Shaping a nanobody interface against a plant HMA domain

The site on this target, an HMA domain-containing protein from rosids, poses a mixed chemical problem. Hydrophobic side chains from a helix and the neighbouring strands offer surface to cover, while backbone groups along a strand offer hydrogen bonds that depend on distance and angle. A binder has to accommodate both, with charged residues close by.

Target sequence: MKQKIVIKVQMNCQKCRTKALKVVASANGVNFLGLEGDDKDKVVVIGDGMDAVKLINCLRKKVGHSDIISLGEVEAK

Starting nanobody: QVQLQESGGGSVQAGGSLRLSCVASGSTSSINQMDWYRQAPGKQRELVAGINTYGVTIYGDFVKGRFTISRDNAKNTVYLQMDSLKPEDTAVYYCAAWVSGESYRIYDYWGHGTQVTVSS

All structures and outcomes here come from computation, and none has been measured in the laboratory. Residues are numbered sequentially along each chain, not by an antibody scheme. Each design is compared with the reference, the highest-scoring sequence up to that point, which is initially the starting nanobody.

The first change is Q33N in CDR1. The binder's Gln33 hydrogen-bonds to the backbone of target Asn31 and Leu33 and rests against Phe32. The design scores far below the reference and yields no reliable binding arrangement. Asparagine keeps the amide but is one carbon shorter, so it probably cannot reach the same backbone groups.

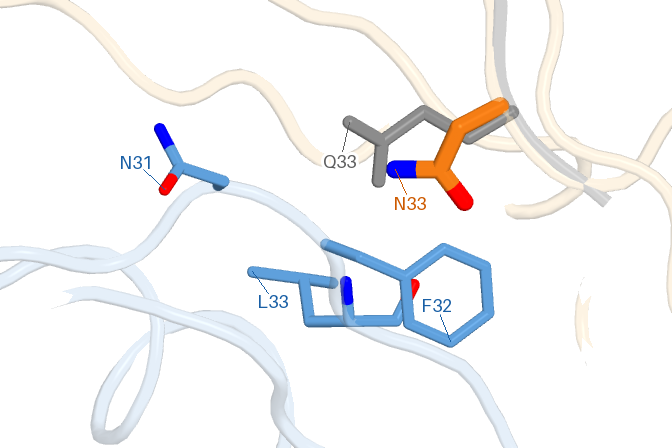
Q33N beside target Asn31, Phe32 and Leu33, with the old side chain gray, the new one orange and target residues blue. Each close-up shows one of several predicted models, with close polar atoms joined by dashes; the discussion ignores those that don't recur across predictions.

Y54I replaces a CDR2 tyrosine that lies against target Leu21 and Leu35. The modelled interface deteriorates. Ile54 touches Thr18 and Leu21 but misses Leu35, and the binder's Asn52 loses its hydrogen bond to the target's Leu33 backbone. Hydrophobicity alone does not seem to replace the broad ring.

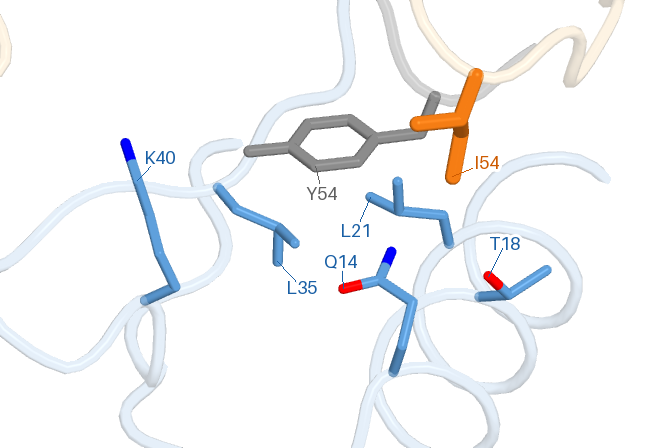
Y54I with target Gln14, Thr18, Leu21, Leu35 and Lys40.

Y54E puts an acid in place of the same ring. Predicted affinity is lower. Glu54 still touches both target leucines and adds a hydrogen bond to Gln14, but a slim, charged side chain is probably a poor cover for this nonpolar patch.

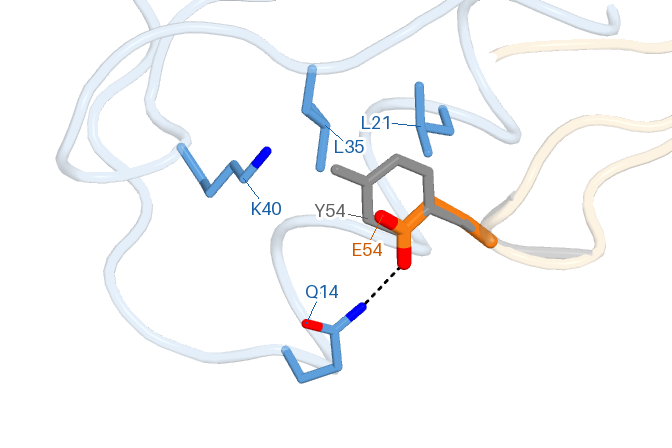
Y54E with target Gln14, Leu21, Leu35 and Lys40.

N32Y enlarges a CDR1 residue that contacts target Phe32. The design falls far below the reference, and its placement on the target becomes uncertain. Although two aromatic rings can pair well, tyrosine may be too bulky here.

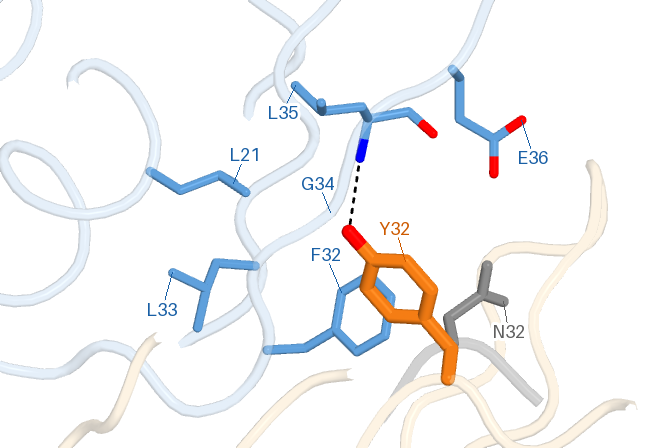
N32Y with target Leu21 and the stretch from Phe32 to Glu36.

In CDR3, S100A removes the hydroxyl that hydrogen-bonds to target Glu36. The modelled interface deteriorates sharply, leaving no dependable complex to inspect. The missing bond may contribute, but so could an effect on the loop's shape.

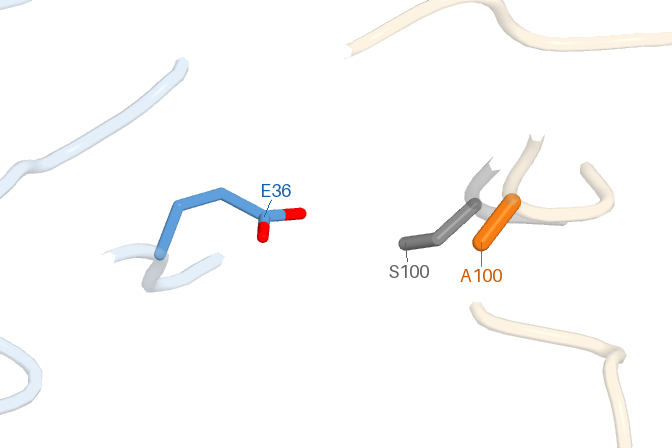
S100A with target Glu36.

V56H alters a CDR2 valine that sits against Leu21 and Lys22 on the target helix. Predicted affinity is much lower, and the nanobody has no well-defined position. A larger, polar ring plausibly fits badly where a compact hydrocarbon meets the helix.

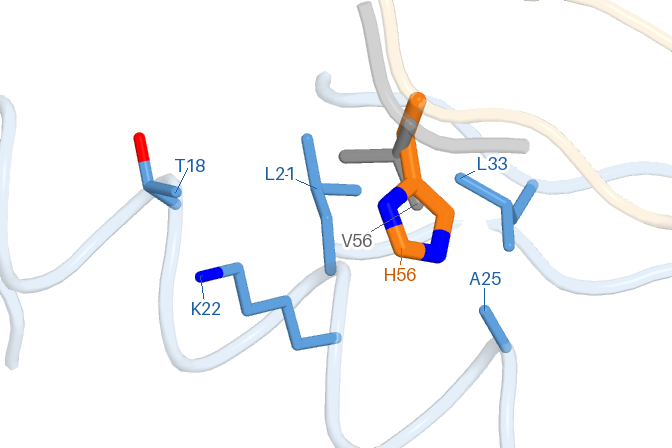
V56H with target Thr18, Leu21, Lys22, Ala25 and Leu33.

W98L exchanges the CDR3 tryptophan that spans target Asn31, Phe32 and Ile46. This design scores far below the reference, without a trustworthy docking geometry. Leucine is also hydrophobic, but likely offers too little flat surface to cover these strand residues.

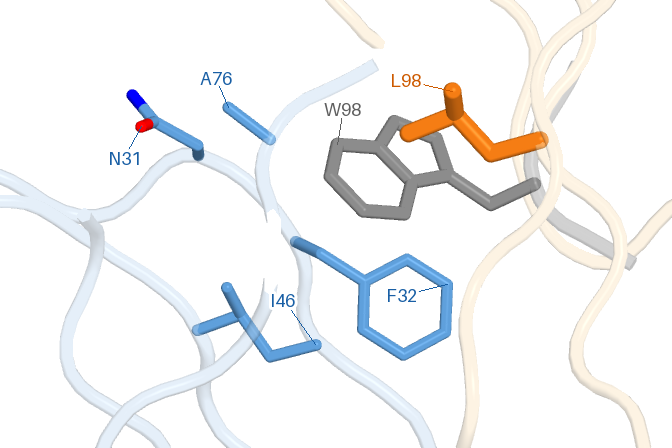
W98L with target Asn31, Phe32, Ile46 and Ala76.

I58F concerns the CDR2 isoleucine nestled among target Ala25, Val30, Asn31 and Leu33. The modelled interface deteriorates greatly, and no convincing complex emerges. The space between helix and strand may suit a branched chain yet be too tight for a rigid ring.

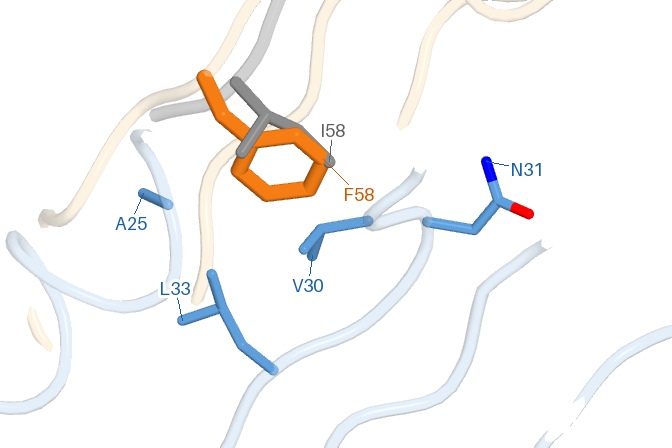
I58F with target Ala25, Val30, Asn31 and Leu33.

Q33D returns to the glutamine that bonds to the backbone of target Asn31 and Leu33. Predicted affinity is far lower, and the binding mode is unresolved. Aspartate is as short as asparagine and cannot donate a hydrogen bond from its side chain. Together, the two variants suggest that glutamine's reach matters.

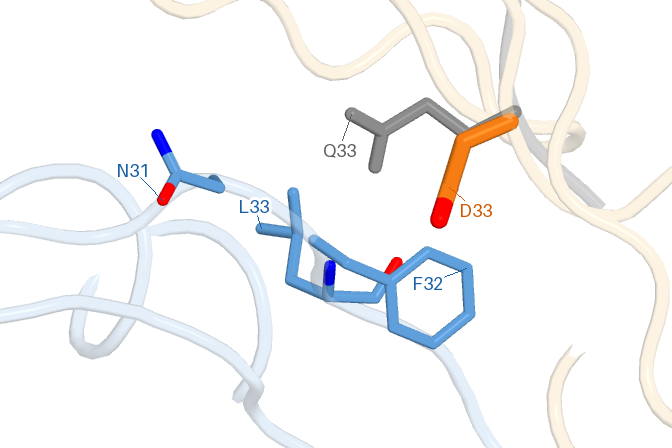
Q33D laid onto the reference's pose, with target Asn31, Phe32 and Leu33.

D108Y changes a CDR3 aspartate that touches the target's terminal Lys77 and hydrogen-bonds to its backbone. The design scores above the reference and takes its place. Tyr108 lies against Lys77 without that bond, while binder Ser100 loses its bond to Glu36 and binder Ile106 leaves Ile46.

The ring may sit well along the lysine's hydrocarbon chain, but these contacts do not readily explain the gain. The Ser100 bond is evidently dispensable in this design, which cautions against blaming the S100A result on that bond alone.

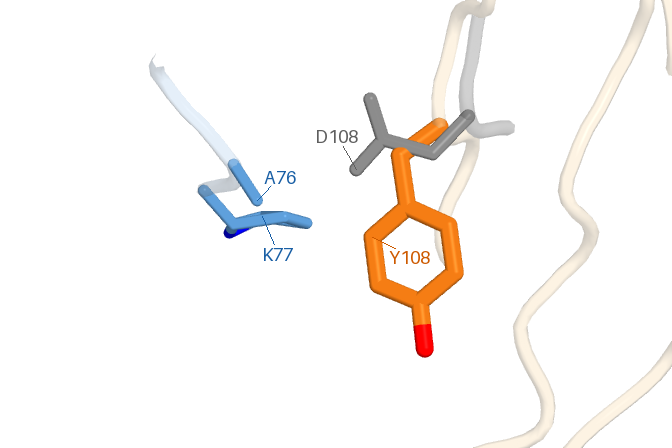
D108Y with target Ala76 and Lys77.

With Tyr108 carried forward, N52W replaces the CDR2 asparagine that hydrogen-bonds to the backbone of target Leu33. The modelled interface deteriorates severely, and the nanobody cannot be placed with confidence. Tryptophan removes the amide and probably crowds the strand as well.

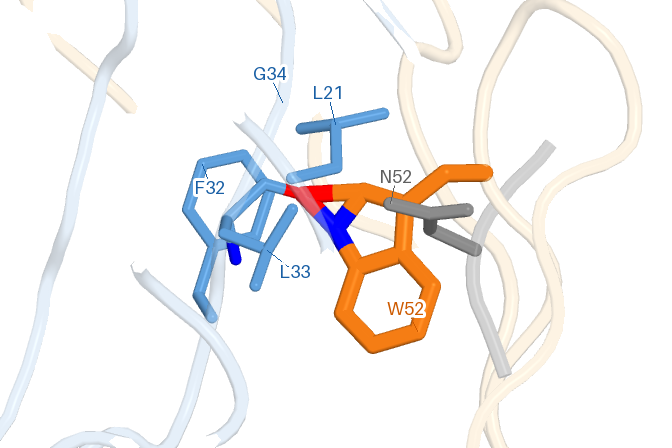
N52W with target Leu21, Phe32, Leu33 and Gly34.

N32I puts a branched hydrocarbon in place of the asparagine next to target Phe32. It scores below the reference. Ile32 still touches Phe32, so the contacts give no clear reason, although branching close to the backbone may be awkward for this loop.

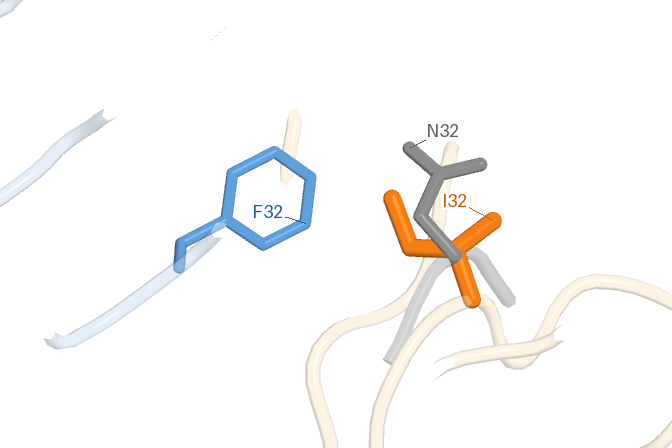
N32I with target Phe32.

N32L swaps that same asparagine, against Phe32, for leucine. The modelled interface improves, and this design becomes the reference, carrying Leu32 and Tyr108. The target partner is still Phe32. Leucine branches at the same carbon as asparagine, so it may keep a similar shape while giving the ring a nonpolar neighbour.

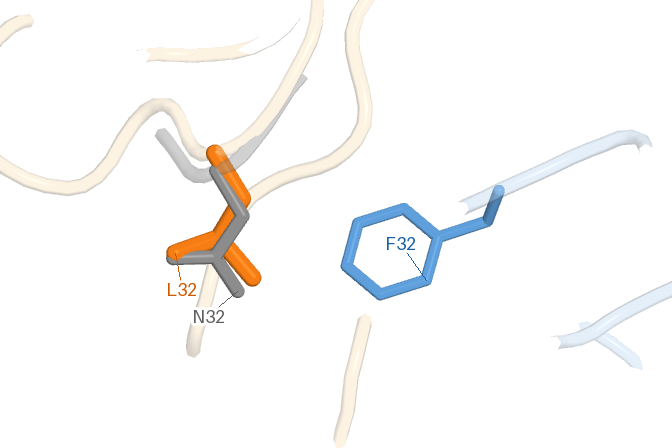
N32L with target Phe32.

Y107S trims a CDR3 tyrosine that makes no consistent contact with the target. Predicted affinity is essentially unchanged, and the reference stays. Ser107 also remains clear of the target. The adjacent Tyr108 gains a backbone-to-backbone hydrogen bond with target Lys77, to no evident net benefit.

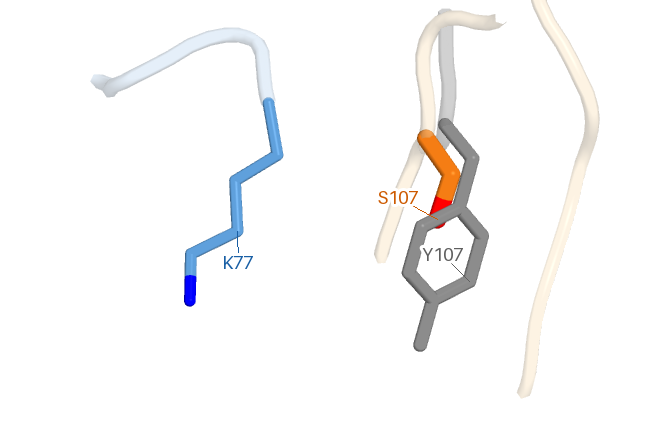
Y107S with target Lys77.

Y54D places a short acid where the binder's tyrosine covers target Leu21 and Leu35. The design scores below the reference. Asp54 retains only Leu21. As with isoleucine and glutamate, the likely cost is the loss of a wide aromatic surface over the leucines.

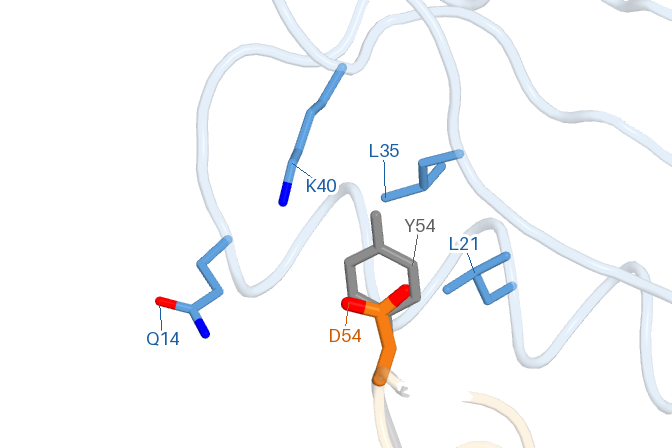
Y54D with target Gln14, Leu21, Leu35 and Lys40.

W98R substitutes arginine for the tryptophan on target Asn31, Phe32 and Ile46. Predicted affinity is much lower. Arg98 touches Asn31 and Phe32 and bonds to the Asn31 backbone, and binder Asn52 gains contact with target Leu33. However, Arg98 misses Ile46 and brings its positive charge near target Lys2. Repulsion probably compounds the loss of the large ring, a loss it shares with W98L.

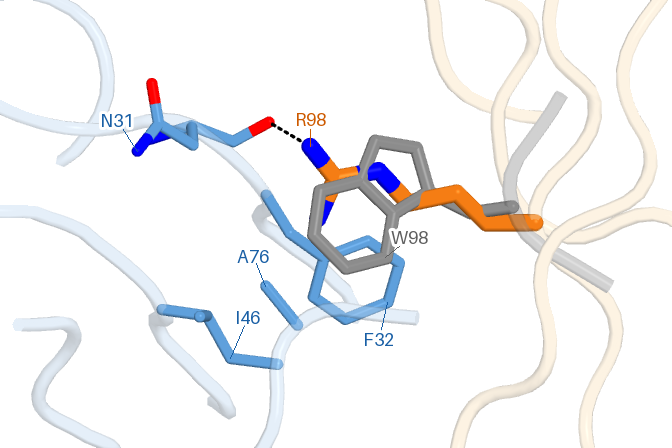
W98R with target Asn31, Phe32, Ile46 and Ala76.

L32D replaces the binder's leucine against target Phe32 with aspartate. The modelled interface deteriorates, so Leu32 is kept. Asp32 still touches the ring and has a similar outline, which suggests that this spot prefers a nonpolar side chain to a charged one.

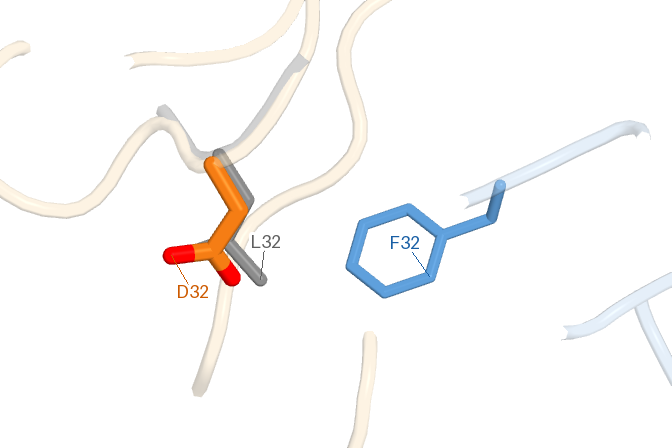
L32D with target Phe32.

The best design overall combines D108Y and N32L. It scores far above the starting nanobody, and its interface is predicted with confidence.

Final nanobody: QVQLQESGGGSVQAGGSLRLSCVASGSTSSILQMDWYRQAPGKQRELVAGINTYGVTIYGDFVKGRFTISRDNAKNTVYLQMDSLKPEDTAVYYCAAWVSGESYRIYYYWGHGTQVTVSS

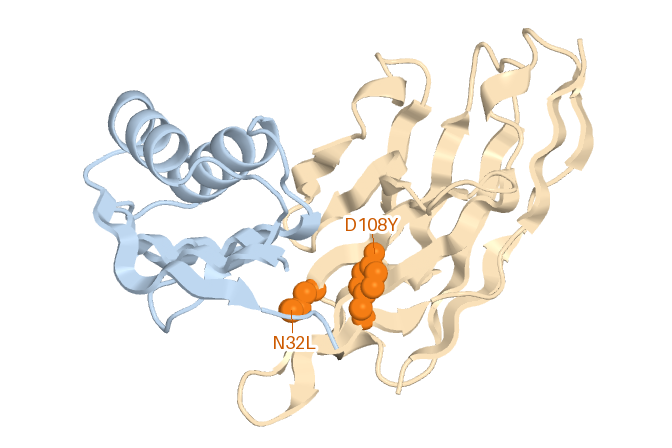
The final complex, with the target pale blue, the binder pale orange and the side chains that differ from the start as orange spheres.

The predictions favor a binder that holds the target's Asn31 to Leu33 strand by its backbone and covers the hydrophobic surface on either side. Binder Gln33 and Asn52 supply the hydrogen bonds, through a long amide and a compact one. Around target Phe32, the preferred binder residues are the nonpolar Leu32 and the broad Trp98, which also reaches Ile46. Toward the helix, the predictions favor aromatic Tyr54 over target Leu21 and Leu35, small Val56 against Leu21, Lys22 and Leu33, and aliphatic Ile58 beside Ala25 and Val30.

The later part of CDR3 appears to have more freedom. Binder position 107 tolerates serine, and tyrosine is favored over aspartate at 108, although it is not among the final model's steady contacts. Alanine at 100 fares poorly in the starting design, for uncertain reasons.

The predictions disfavor shortening binder Gln33, giving up the rings at 54 and 98, introducing rings at 32, 52, 56 or 58, and using isoleucine at 32. They also disfavor acids against the hydrophobic patches and a positive charge near target Lys2, even where the new side chain adds a hydrogen bond.